Recognition of an archease domain by an antibody Fv

The target was an archease domain-containing protein from the candidate division Zixibacteria. All structures were computed, and every effect on binding was a judgment drawn from modelled interfaces rather than a measurement.

Target sequence: MKRAEFRFEIVEDLASADFIFDAYGRTLEDLFKACATACFTAITEIERVEPSKEYNLMVDGEDQNELLYNYIAELIYLKDTEKSFFSYFEIHIAEDKKSLTSIVKGEPISYDKHVIKTDVKAVTHHRLNITERDGEFVTRMVLDL

Starting design: VH: EVQLVESGGGLVQPGGSLRLSCAASGLTYRNYDLRWVRQAPGKGLEWVSLIIPSGDTNYADSVKGRFIISRHNSKNILYLQMNSLRAEDTAVYFCARFRPYKGIDVWGQGTAVTVSA VL: DIQLTQSPSFLSASVGDRVTITCRASQGIHDKLAWYQQKPGRAPKLLIYAAFFSSSGVPSRFSGSGSGTVFTLTISSLQPEDFATYYCQQNLGFEVTFGQGTKLEIK

Folding the sequences together gives this model.
Amino acid sequence: MKRAEFRFEIVEDLASADFIFDAYGRTLEDLFKACATACFTAITEIERVEPSKEYNLMVDGEDQNELLYNYIAELIYLKDTEKSFFSYFEIHIAEDKKSLTSIVKGEPISYDKHVIKTDVKAVTHHRLNITERDGEFVTRMVLDL
Amino acid sequence: EVQLVESGGGLVQPGGSLRLSCAASGLTYRNYDLRWVRQAPGKGLEWVSLIIPSGDTNYADSVKGRFIISRHNSKNILYLQMNSLRAEDTAVYFCARFRPYKGIDVWGQGTAVTVSA
Amino acid sequence: DIQLTQSPSFLSASVGDRVTITCRASQGIHDKLAWYQQKPGRAPKLLIYAAFFSSSGVPSRFSGSGSGTVFTLTISSLQPEDFATYYCQQNLGFEVTFGQGTKLEIK
């Protein structure tokens, strides 16, 4: 099985109630996947979430930073409207970096199965700046709890 | 290009009924959070109703129990059924597409509703 | 339910002026605030979303800032076409609310 080409690292800030992480991906799509995965790792034990129901998203923005913000915001909205957790994220970003499509998979929340860690209420644009470092895409993301 | 076009506005007496329609081009209604927003003459904007992709609906307190939002997915038409109309329902009614990260990014041109005796 | 209060409700200014309009939320809404421009007889037009991002085609003289409970829309150098009514709107919850509006007129 191919190894995941993305990772994230939680940033501990004792002065803040926010959830902060640094995300890394070998491609822009992998970076977006890292951010989505980090978001749902904050919310639940993502390994307990079966990717049994599929959702299709279309998201737009004027650049890659705006596009990432909008994607994560759409996922948080979908979590609340579908009362579901997600564990699978497939992303395809257009060449101009102004739109994406995504396949998202997860399942309805079940208190017998899932662990509820915290509620992520919003993504912020604070400190959001995608850069390239050592051959990979990197950003910090701040989620409001 | 996404366009929303409202129709069905007009003059109606208090207690009457009216159905507004909103036709779309360039989008598929079942995939989006869709809304009605109104604006009374000389006043600000007031949201009225929403329907989300799951089919769930919600309403402003001022219209709850009197207005019914619905959509016809194959015709790509959004509806607002307005019953038991009151003078304070007099407004221009806009249909709108809501995006969680933007708010309302597409507005129709509006259709005028006047409720008077 | 989240209340939005704009200040000022009415503003008179000259072409070339710098203008700031404030929106205050009754509770924290993070960055979930949009700004709209509406000209008489027209539908509103989205200017700024997420307190900060400019909508497509919006001139660079428009900028937004703020988070939490206090937000501003700034027009750095007014143009004749900028005279309109401006509304803020929160979208933290499903039931969005609008500010009462700020009418910007020629001095």
């Amino acid at each position: 099985m191919k190894r995941a080409e993305f990772r994230f690292e939680i940033v501990e800030d004792l002065a803040s109630a926010d959830f902060i992480f640094d995300a890394y991906g070998r491609t822009l799509e992998d970076l977006f996947k890292a951010c989505a995965t980090a978001c749902f790792t904050a919310i639940t034990e993502i390994e307990r979430v079966e990717p049994s129901k599929e959702y299709n998203l279309m998201v737009d923005g004027e650049d890659q930073n705006e596009l990432l913000y909008n994607y994560i915001a759409e996922l948080i909205y979908l979590k609340d409207t579908e009362k579901s957790f997600f564990s699978y994220f497939e992303i395809h970003i257009a060449e101009d970096k102004k739109s994406l499509t995504s396949i998202v998979k997860g399942e309805p929340i079940s208190y017998d199965k899932h662990v509820i860690k915290t509620d992520v209420k919003a993504v912020t644009h604070h400190r959001l700046n995608i850069t390239e470092r050592d051959g990979e895409f990197v950003t910090r993301m701040v989620l409001d709890l | 290009e996404v366009q929303l076009v409202e129709s069905g506005g007009g003059l109606v007496q208090p207690g009457g009924s009216l159905r507004l329609s909103c036709a779309a081009s360039g989008l598929t209604y079942r995939n989006y959070d869709l809304r009605w927003v109104r604006q009374a003459p000389g006043k600000g904007l007031e949201w009225v109703s929403l329907i989300i992709p799951s089919g769930d609906t919600n309403y402003a307190d001022s219209v709850k129990g009197r207005f019914i939002i619905s959509r016809h997915n194959s015709k790509n038409i959004l509806y607002l059924q307005m019953n038991s109309l009151r003078a304070e329902d007099t407004a221009v009614y806009f249909c709108a597409r809501f995006r969680p990260y933007k708010g309302i990014d597409v507005w129709g041109q509006g259709t005028a509703v006047t409720v008077s005796a | 339910d989240i209340q939005l209060t704009q200040s000022p409700s009415f503003l008179s200014a000259s072409v070339g002026d710098r203008v700031t309009i404030t929106c205050r939320a009754s509770q924290g809404i993070h960055d979930k605030l949009a700004w709209y421009q509406q000209k008489p007889g027209r539908a509103p037009k989205l200017l700024i979303y997420a307190a900060f991002f400019s909508s497509s085609g919006v001139p660079s003289r428009f900028s937004g800032s703020g988070s939490g409970t206090v937000f501003t829309l700034t027009i750095s150098s007014l143009q004749p076409e900028d005279f309109a009514t401006y509304y803020c709107q929160q979208n933290l919850g499903f039931e969005v609310t609008f500010g009462q509006g700020t009418k910007l007129e020629i001095k």

Residues are numbered sequentially along each chain, and binder residues are marked heavy or light. The starting Fv lay across a helical face of the target and its neighboring strands. Heavy CDR-H3 reached target Asp60, Asn70, Glu74 and Tyr77, while light CDR-L1 and CDR-L2 met target Glu66, Tyr69, His125 and Asp144. This design was the first incumbent, the best so far, on which each mutant was built until another displaced it.

1. Heavy I52H+Y101W was flagged as probably looser than the incumbent. Heavy Tyr101 had packed against target Val59 and Asn70 and hydrogen-bonded to Asp60; the bulkier tryptophan, lacking a hydroxyl, met only Ala73. Heavy His52 exchanged packing on target Thr81 for a hydrogen bond to Tyr77. Neither substitution was kept.

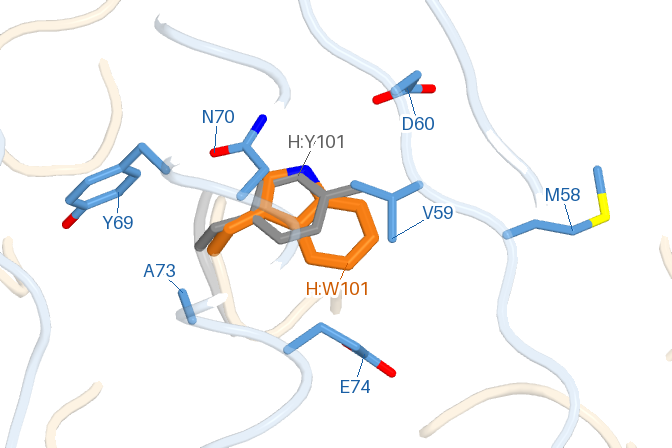
Heavy Y101W near target Val59, Asp60, Asn70 and Ala73, with the old side chain gray, the new one orange and target residues blue. In every panel, a dashed line is a polar contact in that particular model; some don't hold up in repeat predictions, and the text doesn't count them.

2. Heavy P100S + light F94L yielded a binder predicted to grip the target far more firmly. Heavy Pro100 had only packed against target Glu74 and Tyr77, whereas serine donated a hydrogen bond to Glu74 while still touching Tyr77. Light Leu94 preserved phenylalanine's contacts with target Tyr77 and Thr81. The new bond was a plausible cause, although the substitutions were not separated. This mutant became the incumbent.

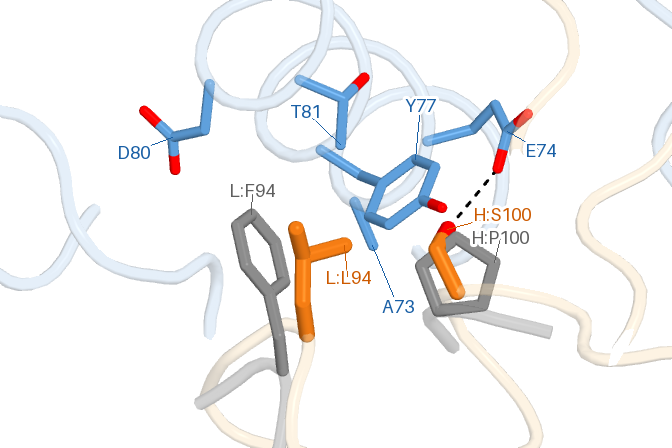
Heavy P100S + light F94L beside target Glu74, Tyr77 and Thr81.

3. In the light D31S mutant, the predicted hold was essentially unchanged. Light Asp31, which in the incumbent hydrogen-bonded to target His125, gave way to a serine that merely grazed Tyr69. The aspartate's bond apparently contributed little, and the incumbent stayed.

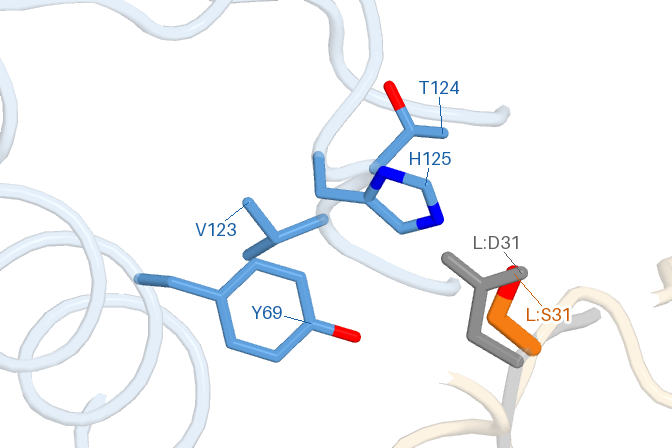
Light D31S near target Tyr69 and His125.

4. Heavy S100T+Y101F + light S56D was classed as sharply reducing predicted affinity. No reliable pose emerged, so explanations remained conjectural. Threonine added a methyl group beside target Glu74 and Tyr77, phenylalanine removed the hydroxyl available to Asp60, and aspartate brought negative charge near Glu62.

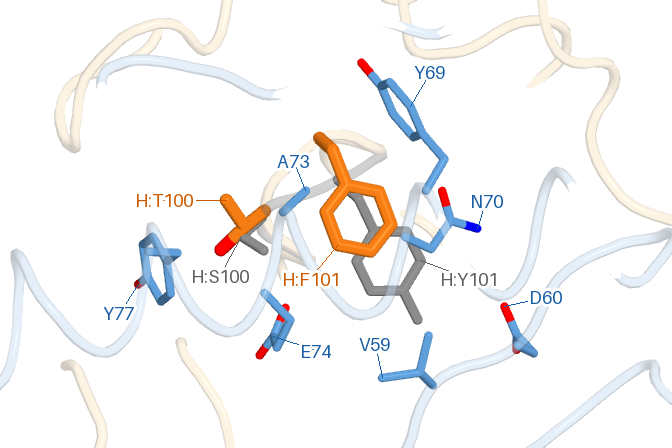
Heavy S100T+Y101F with target Asp60, Asn70, Glu74 and Tyr77.

5. Heavy I52P + light F52V+F53L was flagged as probably much looser. Heavy position 52 lost its packing on target Thr81, and light position 52 lost His125. Light Leu53 still touched target His125 but, unlike phenylalanine, missed Glu66 and Tyr69. The smaller side chains seemed unable to cover the same surface.

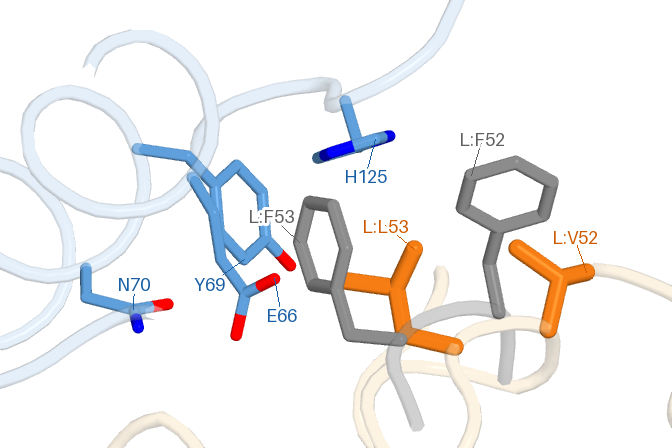
Light F52V+F53L facing target Glu66, Tyr69 and His125.

6. Heavy S100T + light Y49F gave a binder expected to grip far less firmly, and its placement was uncertain. Light Tyr49, a framework residue, had hydrogen-bonded to target Glu66 and Asn70, which a phenylalanine ring cannot do. Heavy Thr100 was common to this mutant and mutant 4, suggesting that branching was awkward there, though it was never tested alone.

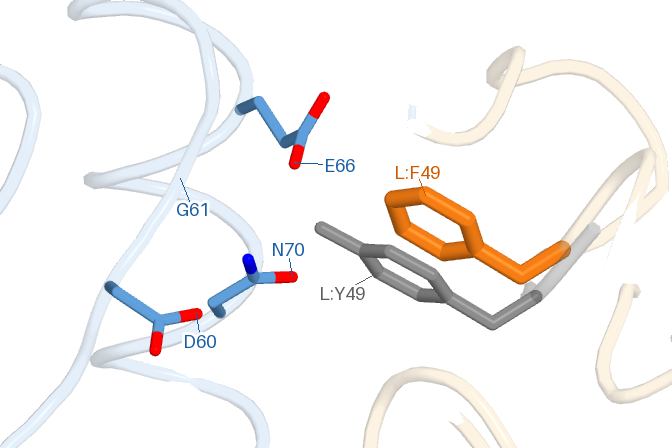
Light Y49F beside target Glu66 and Asn70.

7. With heavy Y101F + light A50I+F53L, the modelled hold was much weaker. Heavy Phe101 retained packing on target Val59 and Asn70 but surrendered the bonding to Asp60. Light Ile50 touched target Tyr69 as alanine had, while light Leu53 lost that residue and light Tyr49 lost its bond to Asn70. New bonds from heavy Arg35 to target Tyr77 and heavy Ser54 to Glu82 evidently did not compensate.

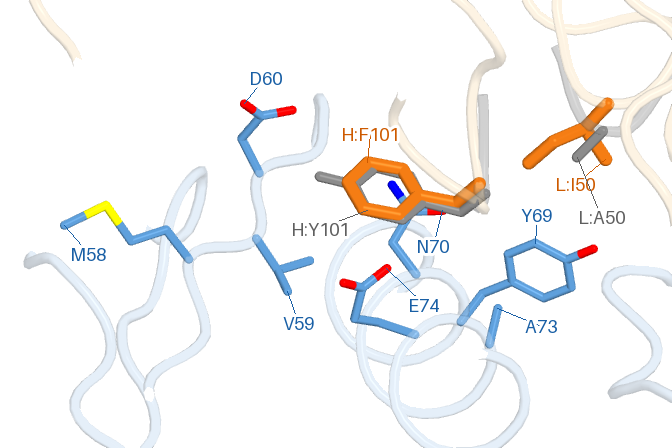
Heavy Y101F + light A50I among target Val59, Asp60, Tyr69 and Asn70.

8. Heavy N31S+S100P + light L94G was classed as strongly affinity-reducing in the model. Restoring heavy Pro100 removed the hydrogen bond to target Glu74, and light Gly94 had no side chain to rest on Tyr77 and Thr81. Either loss could have mattered. Heavy position 31 made no lasting contact before or after.

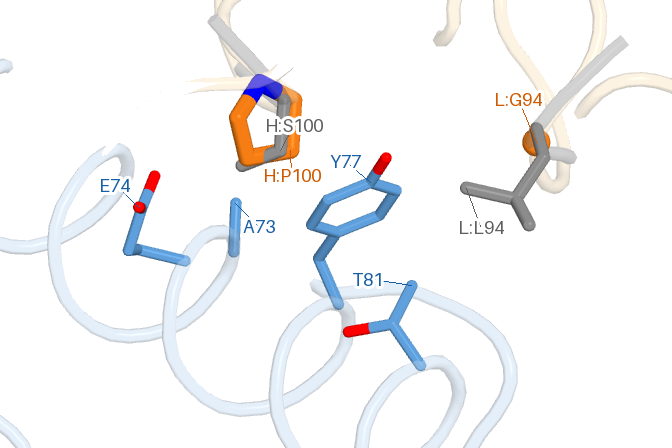
Heavy S100P + light L94G near target Glu74, Tyr77 and Thr81.

9. Light A50Y+S56Y was flagged as probably far looser. Light Tyr50 extended alanine's contact with target Tyr69 to Ala73, but neighboring light Tyr49 lost its bond to Asn70, as in mutant 7. Bulk at position 50 may have disturbed this patch. Light Tyr56, like serine, only brushed target Glu62.

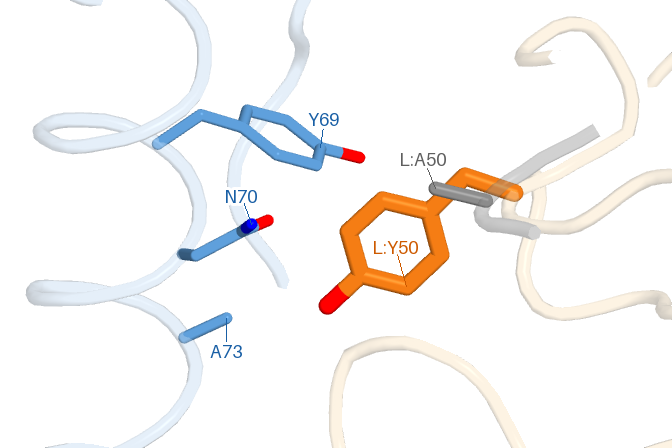
Light A50Y against target Tyr69, Asn70 and Ala73.

10. Heavy S54A+S100G + light F52Y produced a binder predicted to grip about as firmly as the incumbent, which was retained. Heavy Gly100 bonded to target Glu74 through its backbone, and heavy Tyr101 added a backbone bond and packing there. A hydrogen bond to Glu74 thus appeared more important than serine itself. Light Tyr52 kept the packing on target His125, heavy Ala54 remained peripheral, and light Tyr49 lost packing on Glu66.

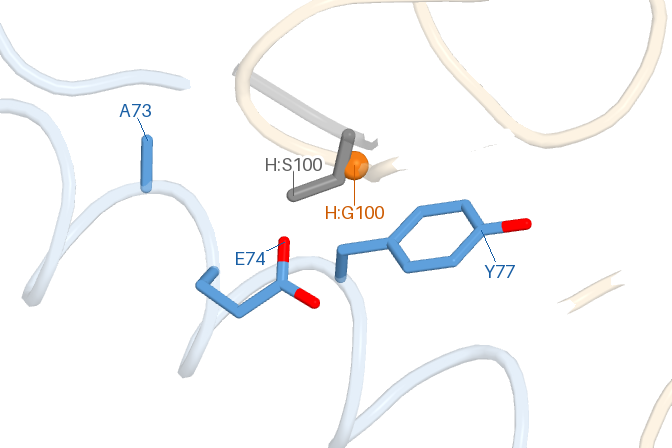
Heavy S100G beside target Glu74 and Tyr77.

11. In the heavy S100P + light L94Y+V96L mutant, the computed hold was far weaker. Proline again forfeited the bond to target Glu74, and light Tyr94 touched Thr81 but no longer Tyr77. Light position 96 stayed clear of the target. As in mutant 8, the proline's effect could not be separated from the change at light 94.

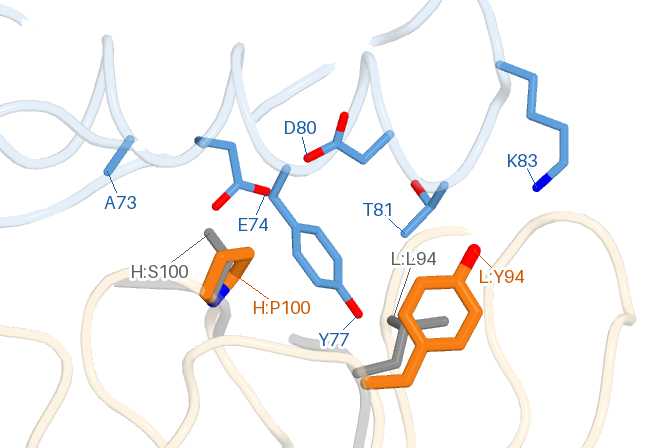
Heavy S100P + light L94Y with target Glu74, Tyr77 and Thr81.

12. Light D31E was classed as enhancing predicted affinity. Light Asp31 had bonded only to target His125. Glutamate bonded to Tyr69 and to the side chain and backbone of His125, and packed against Thr124 and His125. Since the charge was unchanged, the extra methylene probably supplied reach that both aspartate and serine lacked. This mutant became the incumbent.

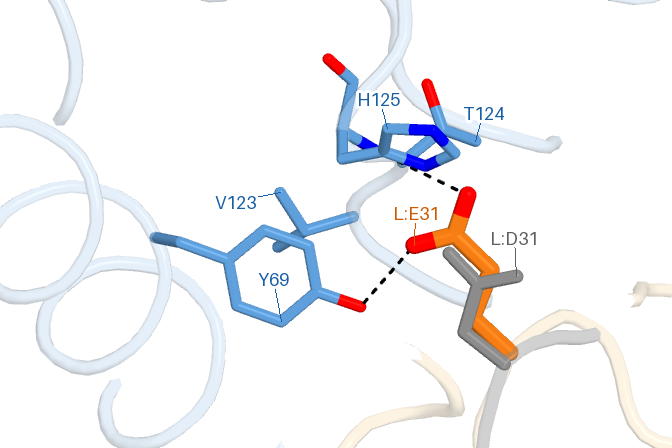
Light D31E among target Tyr69, Thr124 and His125.

13. Heavy S54R + light K32G was flagged as probably much looser. Heavy Ser54 had skimmed target Glu82; arginine formed a salt bridge with Glu74 and packed on Tyr77, but with the Fv in a different pose. Light position 32 traded faint contact with target Lys121 and Ala122 for faint contact with His125. The salt bridge seemingly could not repay the rearrangement.

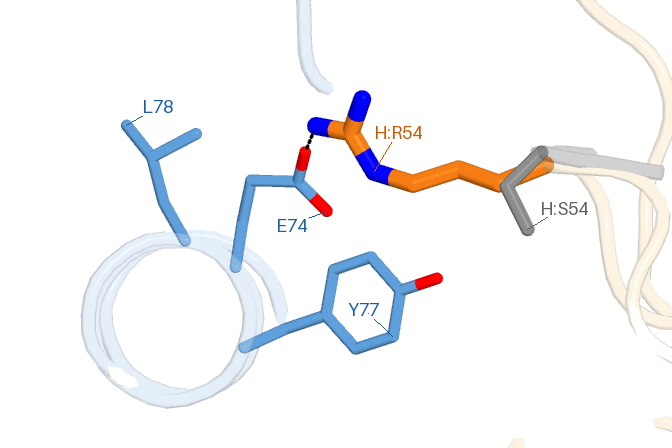
Heavy S54R near target Glu74, Tyr77 and Leu78, with the old binder laid onto the new pose.

14. Heavy S100G + light A50I+S56E yielded a binder expected to grip less firmly. Heavy Gly100 again bonded to target Glu74, and light Ile50 still touched Tyr69. Light Glu56 lost the bond serine made to target Glu62 in this incumbent, perhaps through charge repulsion. Heavy Arg99 lost its salt bridge to target Asp60 and light Glu31 lost part of its hold, despite new heavy-chain contacts with Tyr55, Tyr77 and Glu82. Glycine's tolerance in mutant 10 pointed toward the light substitutions.

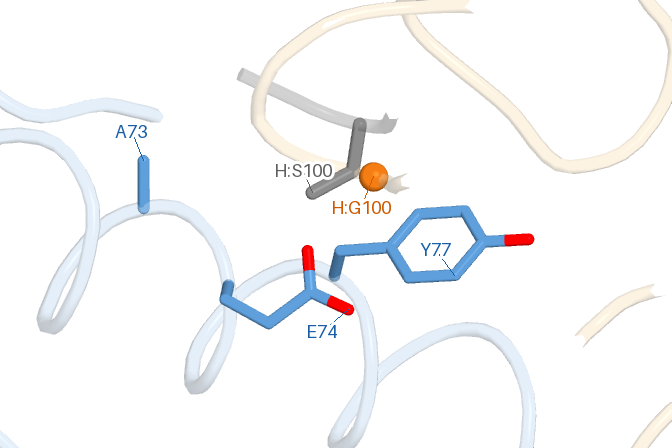
Heavy S100G with target Ala73, Glu74 and Tyr77.

15. With heavy P53R+S54N + light H30Y, the predicted hold was stronger. Heavy Arg53 hydrogen-bonded to the backbone of target Asn56, where proline had made no steady contact, and heavy Asn54 bonded to the backbone of Thr81. Light Tyr30 preserved histidine's packing on target Lys121, Ala122 and Asp144 but lost the bond to Asp144. Heavy Asp33 and Phe98 gained packing on target Tyr77, while light Leu94 left Thr81. The added reach of CDR-H2 may have explained the gain, though no substitution was isolated. This mutant became the incumbent.

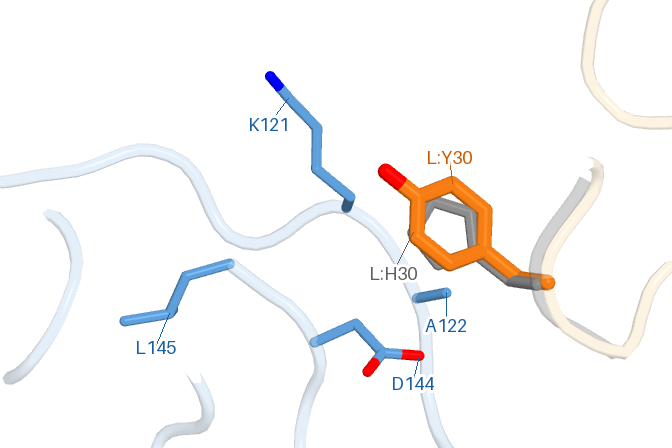
Light H30Y against target Lys121, Ala122 and Asp144.

16. Heavy Y101D was classed as greatly reducing predicted affinity. Aspartate abandoned the packing on target Val59 and Asn70 and the bonding to Asp60, barely reaching Ala73. Light Lys32 also lost its bond to the backbone of target Lys121. A short, acidic side chain presumably suited a site flanked by Asp60 and Glu74 poorly.

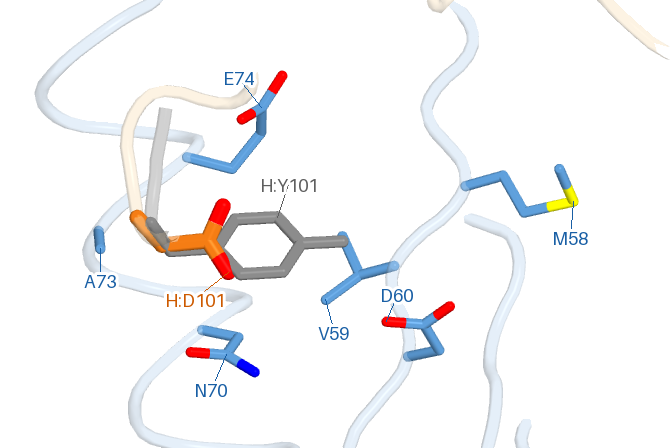
Heavy Y101D among target Val59, Asp60, Asn70 and Ala73.

The best design was mutant 15, carrying heavy P53R+S54N+P100S + light H30Y+D31E+F94L. Its interface was modelled with confidence, and it was predicted to bind far better than the start.

Final design: VH: EVQLVESGGGLVQPGGSLRLSCAASGLTYRNYDLRWVRQAPGKGLEWVSLIIRNGDTNYADSVKGRFIISRHNSKNILYLQMNSLRAEDTAVYFCARFRSYKGIDVWGQGTAVTVSA VL: DIQLTQSPSFLSASVGDRVTITCRASQGIYEKLAWYQQKPGRAPKLLIYAAFFSSSGVPSRFSGSGSGTVFTLTISSLQPEDFATYYCQQNLGLEVTFGQGTKLEIK

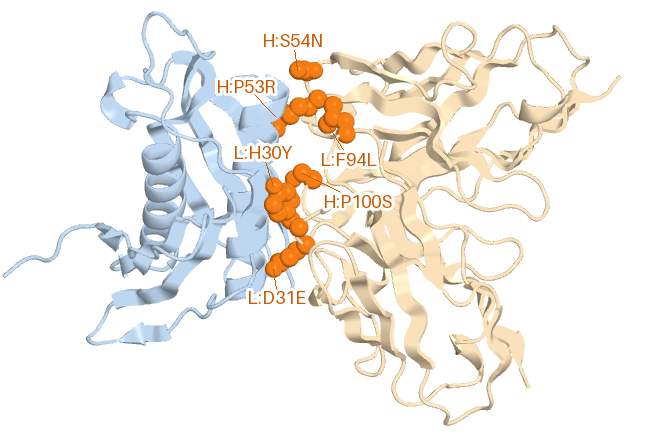
The final complex, with the target pale blue, the binder pale orange and side chains that differ from the start as orange spheres.

The predictions favored a binder that met the target's acidic residues with hydrogen-bond donors and positive charge: tyrosine at heavy 101, flanked by Arg99 and Lys102, for target Asp60; serine or glycine at heavy 100 for Glu74; and tyrosine at light 49 for Glu66 and Asn70. Around target Tyr69 and His125, they favored glutamate at light 31, aromatic rings at light 52 and 53, and alanine at light 50. Target Tyr77 suited hydrophobic packing from light Leu94 and heavy Phe98, while polar side chains at heavy 53 and 54 could reach exposed backbone. The clearest thing to avoid was aspartate at heavy 101. On evidence from combined substitutions, the predictions also disfavored other rings at heavy 101, proline or threonine at heavy 100, bulk at light 50, glycine or tyrosine at light 94, and acids at light 56.